A protein surface that mixes oily patches with charged and polar loops asks two things of a binder: to cover the hydrocarbon snugly, and to offer partners to the polar groups it takes away from water. The site studied here, on a bacterial SnoaL-like domain-containing protein, is such a surface, and the binder is a nanobody.

Target sequence: MALDPQAIERMSADYTEAWNSGDPAKVASFYAPDAGIVINKGDPHMGTAAMQAMVAGFYAAVPDLELTCDGVLVAGDHAVFQWTFTGHDTETKNPLRVSGWEEWDLGPDLKVKASRGWFDAEDYARQIAGE

Starting nanobody: EVQLVESGGGLVQPGRSLTLSCAASGFTIDFARMGWYRQAPGKQRELVAAIGTGYTIYADSVKGRFTISRDNAKNSIYLQMNSLRPEDTALYYCAAKEYVDKEVYEYWGQGTQVTVSS

Modelled complex:
């Protein structure tokens, strides 16, 4: 089922703003209540509470996290949300700049039904360490 | 009341393995950056390993030998320590940073002693 690409682009901008609000509930609200995300092929984070926990975990690790939407690629009811985040690691205080994406299956209400996130975890770890 | 309780320390010979456990209560680890730290006599506390969403980090001295893991159902993290060396001798602490209401809170356990000696 094809969705309006412009509506998906607006939703993506709002999603970026939700991340930058520091409020895990605002981010989680973009997902269907029983939806989830898999990050770097790890264990799934399923449902609203798990979504909020996932988001809060990033804020705990990077208290000054700022997210930028680099672009959105749309294929019907499927999209790839491309992002970069910046900030400093909470422990080492080293600067971070990490790029990746979320691959979305979208419903007709533009809620995310499933997300597959990816970023270079080894590169992220090197940046935390200041390497 | 938030508590982090470490267990699994002990005296082992070089080259052997130990598994450390850290059970959390008073918060769910899902909202936390979790880690293992150690402090050897006369040295400053140092990060050994940390686990967050989609990543793990390790100190260079333990890469390839130690593995951090998380079990959200048991509200616990673990540190599998293989190929132990005398320089791994330290008091090992579980620590957490939790994000609540736009604030980050830091919690520490009391530590579990690991001694690697012939």
């Amino acid at each position: 089922m094809a969705l309006d690409p412009q509506a998906i682009e607006r939703m993506s901008a709002d999603y970026t703003e939700a991340w930058n609000s520091g409020d895990p509930a605002k981010v989680a609200s973009f997902y269907a209540p029983d939806a989830g995300i898999v990050i770097n092929k790890g264990d799934p984070h399923m449902g609203t509470a798990a979504m909020q926990a996932m988001v809060a975990g990033f804020y705990a690790a990077v208290p000054d996290l700022e997210l930028t939407c680099d672009g959105v690629l749309v294929a019907g009811d499927h999209a790839v949300f491309q992002w970069t985040f910046t900030g400093h690691d909470t422990e080492t205080k080293n600067p971070l700049r990490v790029s990746g994406w979320e691959e979305w299956d979208l419903g007709p209400d533009l809620k995310v039904k499933a997300s597959r996130g990816w970023f270079d975890a080894e590169d992220y770890a090197r940046q935390i360490a200041g390497e | 009341e938030v508590q982090l309780v470490e267990s699994g320390g002990g005296l082992v010979q070089p080259g052997r393995s130990l598994t450390l456990s850290c059970a959390a209560s008073g918060f769910t680890i899902d909202f936390a950056r979790m880690g293992w730290y150690r402090q050897a006599p006369g040295k400053q506390r140092e990060l050994v390993a940390a686990i967050g969403t989609g990543y793990t980090i390790y100190a260079d001295s333990v890469k390839g030998r130690f593995t951090i893991s998380r079990d959200n159902a048991k509200n616990s993290i673990y540190l599998q320590m293989n190929s132990l060396r005398p320089e791994d001798t330290a008091l090992y602490y579980c620590a957490a940073k939790e994000y609540v209401d736009k604030e980050v809170y830091e919690y520490w356990g009391q530590g579990t002693q690991v001694t690697v000696s012939s």

Residues are numbered sequentially along each chain, not by an antibody scheme. All structures and binding effects here are computed predictions, so experiments could show something different.

In the starting model, the nanobody's second binding loop, CDR2, rests T53 against target I39 and F58, and Y55 against target Y124 and I128. Its CDR3 lays Y99 across target P24, A56, Y59 and A60. Binder R33 and K97 form salt bridges with the target's acidic D89 and E91, respectively. Each trial edits the working design, meaning the best design so far, and is judged against it.

Trial 1: what happens with D30L, in CDR1?

Result: The edit is predicted to be very harmful and is dropped. Binder D30 has no stable contact with the target, yet with leucine in its place the nanobody cannot be placed reliably. Aspartate may support the loop's shape or suit an exposed position better, but the contacts do not explain the loss.

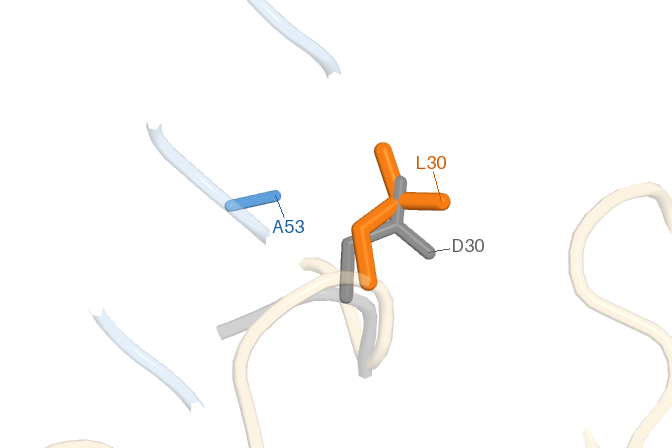
D30L is shown near target A53, with the variant laid onto the earlier pose, the old side chain in gray, the new one in orange and the target in blue. Only one of the repeated predictions is pictured each time, with dashes for its possible hydrogen bonds; the text follows the consensus of the predictions, so the two can differ.

Trial 2: how does D30W+G54M, spanning CDR1 and CDR2, fare?

Result: It ranks far lower, and the starting design stays. Binder G54 hydrogen-bonds through its backbone to target N40, whereas the variant has no dependable pose from which to read contacts. Both edits add hydrophobic bulk. Losing D30 is a plausible cause after trial 1, though the methionine's share is unknown.

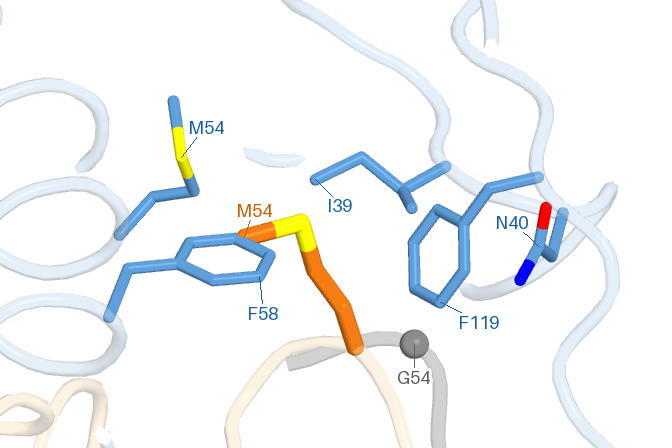
G54M is overlaid on the earlier pose among target I39, N40, M54, F58 and F119.

Trial 3: what follows from Y55N+Y99V, in CDR2 and CDR3?

Result: The pair is predicted to be strongly harmful and is discarded. Binder Y55 covers target Y124 and I128, while binder Y99 covers its own largely nonpolar patch and hydrogen-bonds to the backbone of target G22. With the smaller residues, no convincing complex emerges. Neither asparagine nor valine offers a ring's broad face, so lost packing is a likely reason.

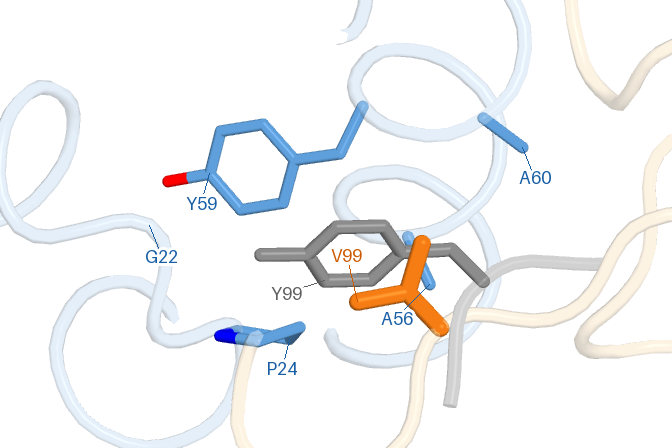
Y99V is shown with target G22, P24, A56, Y59 and A60.

Trial 4: what does G54F do in CDR2?

Result: This edit ranks higher and enters the working design. The backbone hydrogen bond to target N40 gives way to a phenyl ring nestled against target I39, F58 and F119. Burying these hydrophobic side chains probably more than repays the lost bond. Elsewhere, binder T53 loses its contact with target F58, and binder Y99 adds packing against target G22.

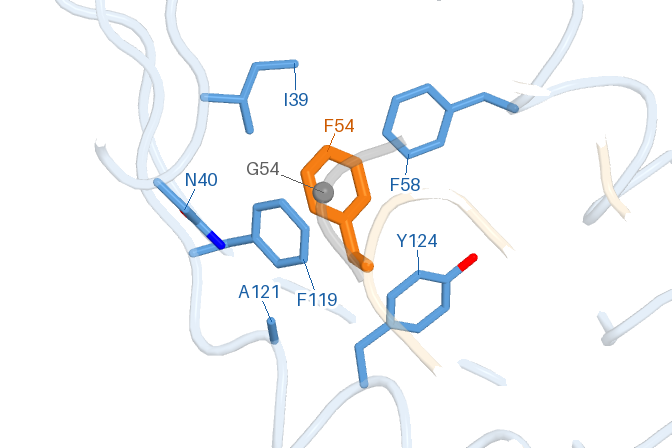
G54F is shown among target I39, N40, F58, F119, A121 and Y124.

Trial 5: how does F31D+K97Y, in CDR1 and CDR3, compare?

Result: The pair is predicted to be helpful, and both edits are carried forward. In the working design, binder F31 lies against target H45, A53 and M54. Aspartate keeps the contacts with A53 and M54 and forms a hydrogen bond with H45, a natural partner for a carboxylate. Binder K97, by now only resting against target T90, becomes a tyrosine that touches both T90 and E91 and hydrogen-bonds to the latter. Either new bond could contribute, and this trial cannot divide the credit.

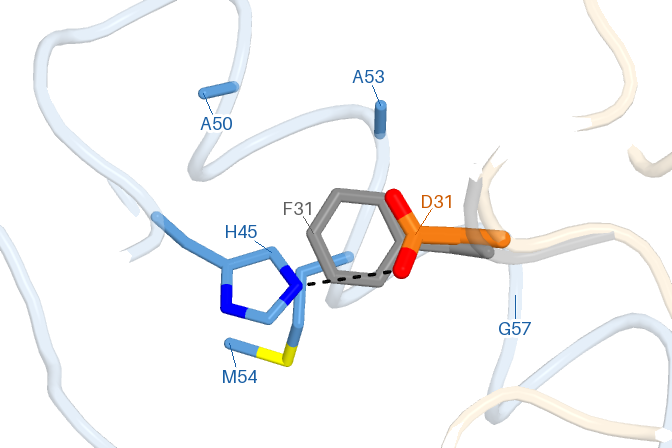
F31D is shown beside target H45, A50, A53, M54 and G57.

Trial 6: what comes of D31F+T53V, in CDR1 and CDR2?

Result: The variant ranks lower and is set aside. Phenylalanine at binder position 31 again leans on target H45, A53 and M54, but cannot supply the hydrogen bond to H45. Binder T53 only grazes that histidine, and valine finds no lasting contact. The missing bond looks like the more consequential change, although the edits come together.

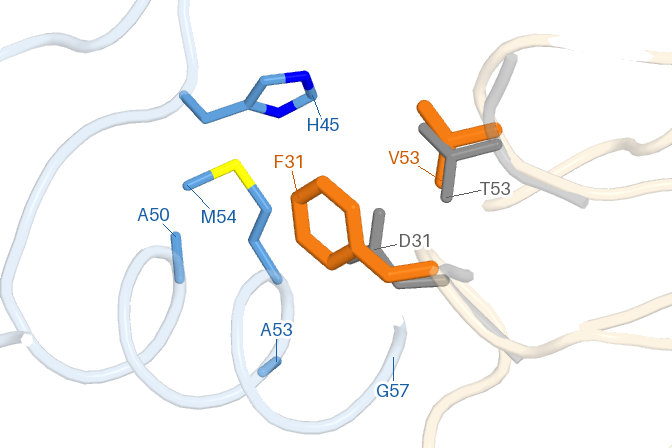
D31F+T53V is shown with target H45, A50, A53, M54 and G57.

Trial 7: where does T53V+K102G, in CDR2 and CDR3, land?

Result: It is predicted to be harmless, ranking about level, and the working design is unchanged. Binder V53 again has no steady partner. Glycine gives up binder K102's hydrogen bond to the backbone of target S21 and its packing against G22, so those contacts seem to be worth little. Unless the edits offset each other, this also points to D31F as the cause of the decline in trial 6.

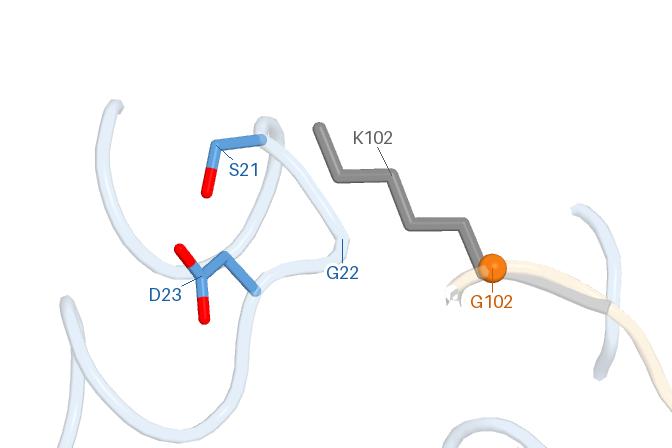
K102G is shown next to target S21, G22 and D23.

Trial 8: what is the effect of Y55A+Y99L, in CDR2 and CDR3?

Result: These edits are predicted to be harmful and are not kept. Alanine at binder position 55 still meets target Y124 and A125 but no longer reaches I128. Leucine at binder position 99 retains target P24, A56 and Y59, while losing A60 and all contact with G22, including the hydrogen bond. The bonds from binder Y97 to target E91 and from binder K102 to target S21 also disappear, though K102 now touches target D23. The smaller side chains appear to do only part of the tyrosines' job.

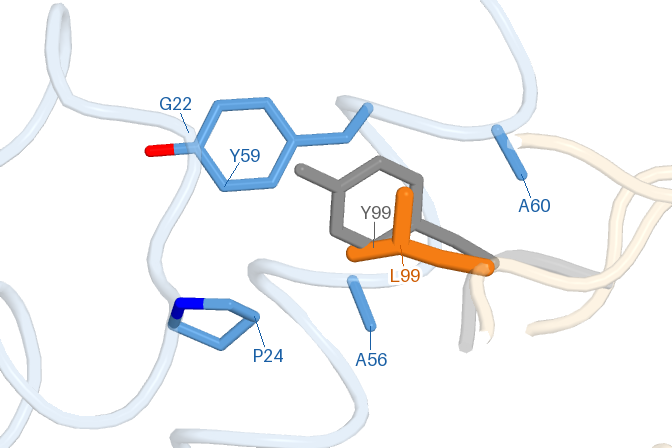
Y99L is shown against target G22, P24, A56, Y59 and A60.

Trial 9: what about Y97F+Y99L, both in CDR3?

Result: This variant ranks far lower, so both tyrosines remain. Binder F97 still lies against target T90 and E91, but has no hydroxyl to bond with E91. Binder L99 and K102 show the same changes as in trial 8. Removing both hydroxyls may leave polar target groups covered without partners. Trial 8 loses the same hydrogen bonds, however, so the contacts do not fully explain the steeper fall.

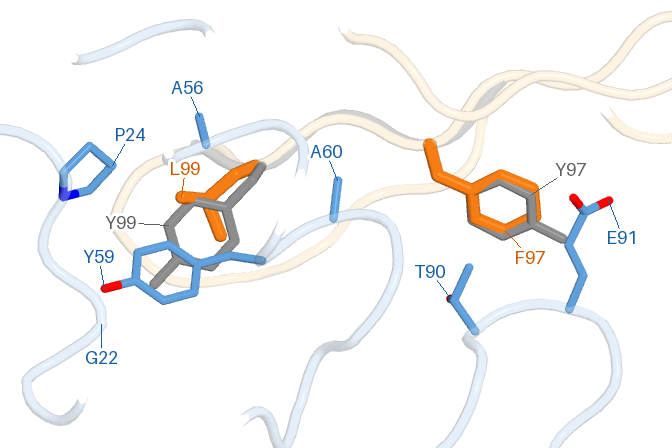
Y97F+Y99L is shown with target G22, P24, A56, Y59, A60, T90 and E91.

Trial 10: how does T53V+F54G, within CDR2, turn out?

Result: The pair ranks higher and becomes part of the working design. Binder position 54 gives up its ring contacts with target I39, F58 and F119 and regains the backbone hydrogen bond to N40. Where binder T53 only brushes target H45, V53 now settles against M54, G57 and F58. Binder D30 gains contact with target A53, while binder Y55 loses target A125 and binder Y97 loses its bond to target E91.

Beside F54, in trials 6 and 7, the same valine has no steady contact. A reasonable inference is that these neighboring positions compete for room near target F58, and glycine lets the valine move in. The value of one residue can thus depend on the next.

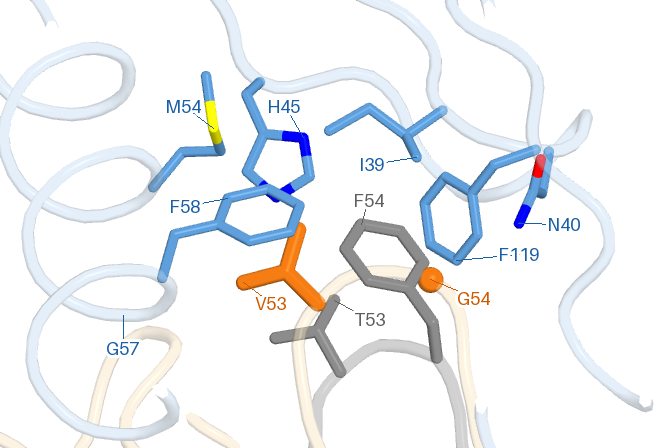
T53V+F54G is shown among target I39, N40, H45, M54, G57, F58 and F119.

Trial 11: what does I57L change in CDR2?

Result: The swap is predicted to be harmless but brings no clear gain, so isoleucine stays. Both side chains rest against target A125 and I128. They are alike in size and hydrophobicity, and this patch seems indifferent to where the chain branches.

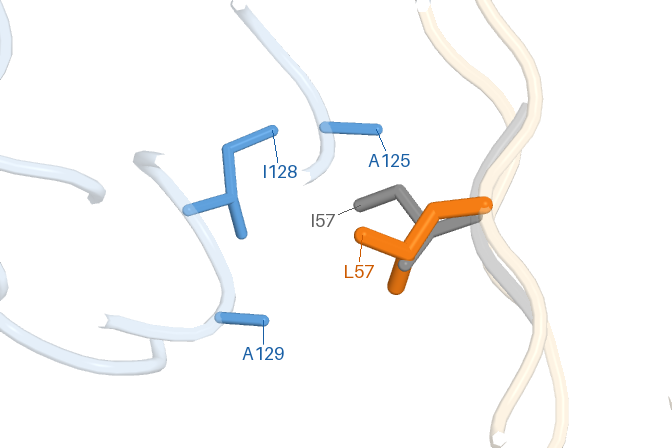
I57L is shown beside target A125, I128 and A129.

Trial 12: how does V53Y+K102Q, in CDR2 and CDR3, fare?

Result: It ranks lower and is dropped. Tyrosine keeps the valine's contacts with target M54, G57 and F58 and adds H45 and A53. Meanwhile, binder D31 loses its hydrogen bond to target H45 and its contact with M54, and takes over from binder D30 against target A53. Binder Q102 only skims target S21 and G22, without the lysine's hydrogen bond. Since losing that lysine is tolerated in trial 7, the likelier problem is the large ring displacing D31.

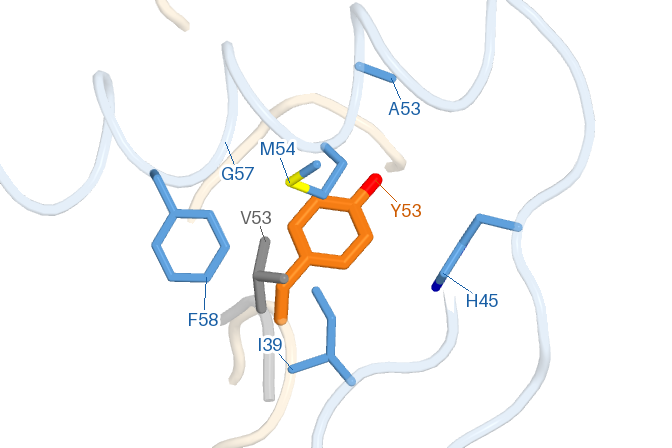
V53Y is shown with target I39, H45, A53, M54, G57 and F58.

Trial 13: what follows from R33F+T56S, in CDR1 and CDR2?

Result: The combination is predicted to be very harmful, and neither edit is kept. Binder R33 lies against target A61 and forms a salt bridge with D89, while binder T56 hardly reaches target A125. The variant has no reliable placement on the target. Phenylalanine cannot pair with a carboxylate, which makes the lost arginine the stronger suspect.

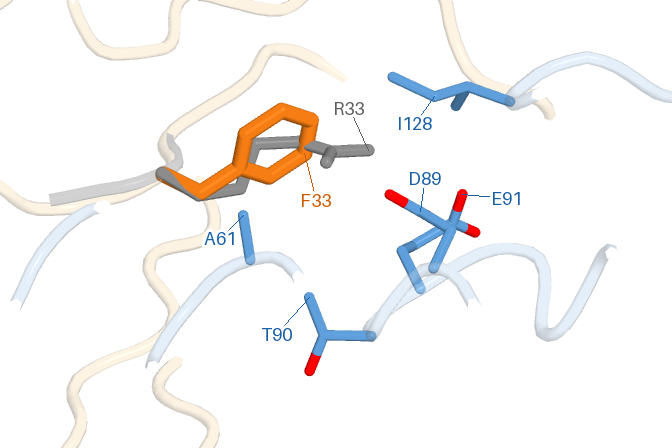
R33F is overlaid on the earlier pose near target A61, D89, T90, E91 and I128.

Trial 14: what happens with D31S+R33Y, both in CDR1?

Result: The variant ranks far lower, leaving the working design as it is. The nanobody is modelled in a different pose, with its Y33 against target V80, W101 and E103, outside the original site, and its S31 without a stable partner. Losing the links to target D89 and H45 together may remove what orients this loop.

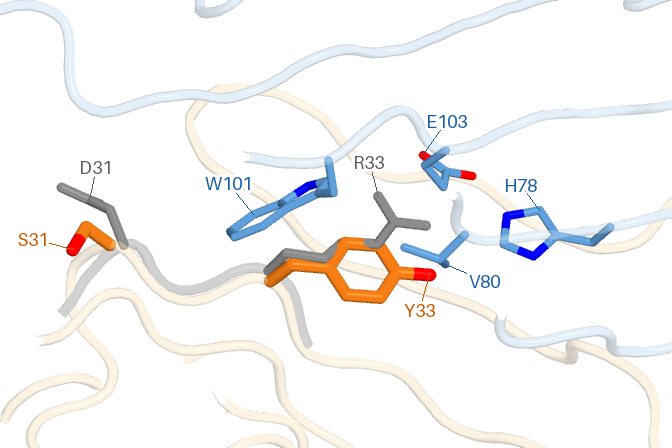
D31S+R33Y is shown near target H78, V80, W101 and E103, with the old binder laid onto the new pose.

Trial 15: what does R33P do in CDR1?

Result: The edit is predicted to be severely harmful and is discarded. Without the arginine that meets target A61 and D89, no trustworthy pose is found. This trial isolates binder position 33, although proline may distort the backbone as well as remove the charge. Every variant lacking R33 ranks far lower, consistent with an important salt bridge.

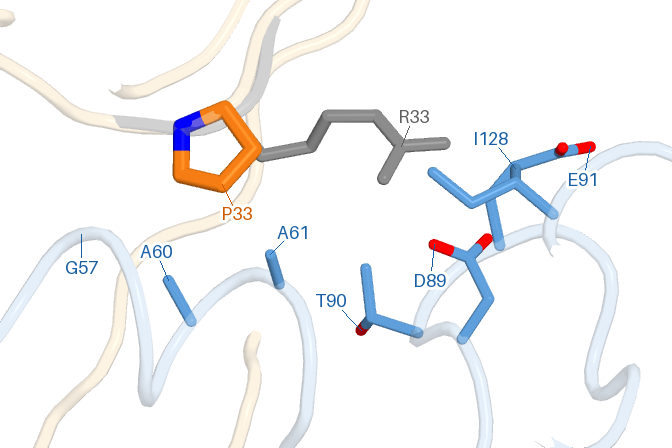
R33P is overlaid on the earlier pose with target G57, A60, A61, D89, T90, E91 and I128.

The best design overall comes from trial 10. It differs from the start by F31D+T53V+K97Y, ranks far higher, and has a confidently predicted interface.

Final nanobody: EVQLVESGGGLVQPGRSLTLSCAASGFTIDDARMGWYRQAPGKQRELVAAIGVGYTIYADSVKGRFTISRDNAKNSIYLQMNSLRPEDTALYYCAAYEYVDKEVYEYWGQGTQVTVSS

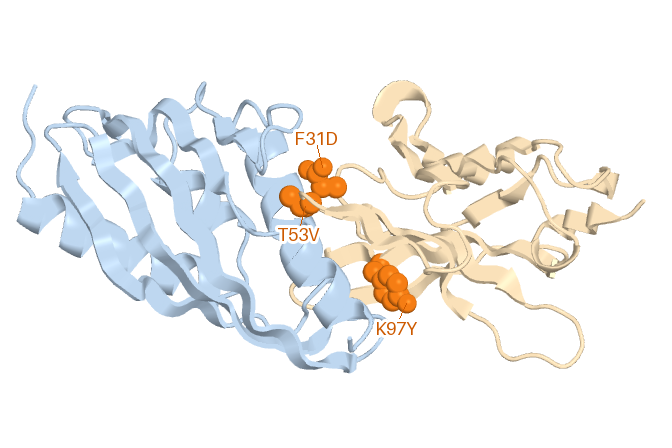
The whole final complex is shown with the target in pale blue, the binder in pale orange and the side chains of F31D+T53V+K97Y as orange spheres.

For this target's polar groups, the predictions favor an arginine at binder position 33 to pair with target D89, and an aspartate at 31 to hydrogen-bond with target H45. Near target F58 they favor one well-fitted hydrophobic side chain, best supplied here by valine at binder position 53 with glycine at 54. They also favor tyrosines at binder positions 55, 97 and 99, facing target Y124 and I128, target T90 and E91, and the patch around target P24 and Y59, respectively, though none of these is tested alone. Binder position 57 accepts isoleucine or leucine, and the lysine at 102 appears dispensable.

The predictions argue against replacing binder R33, putting a large hydrophobic residue in place of D30, trimming the interface tyrosines in pairs, or crowding position 53 with a ring whose added contacts seem to cost a neighbor its hydrogen bond.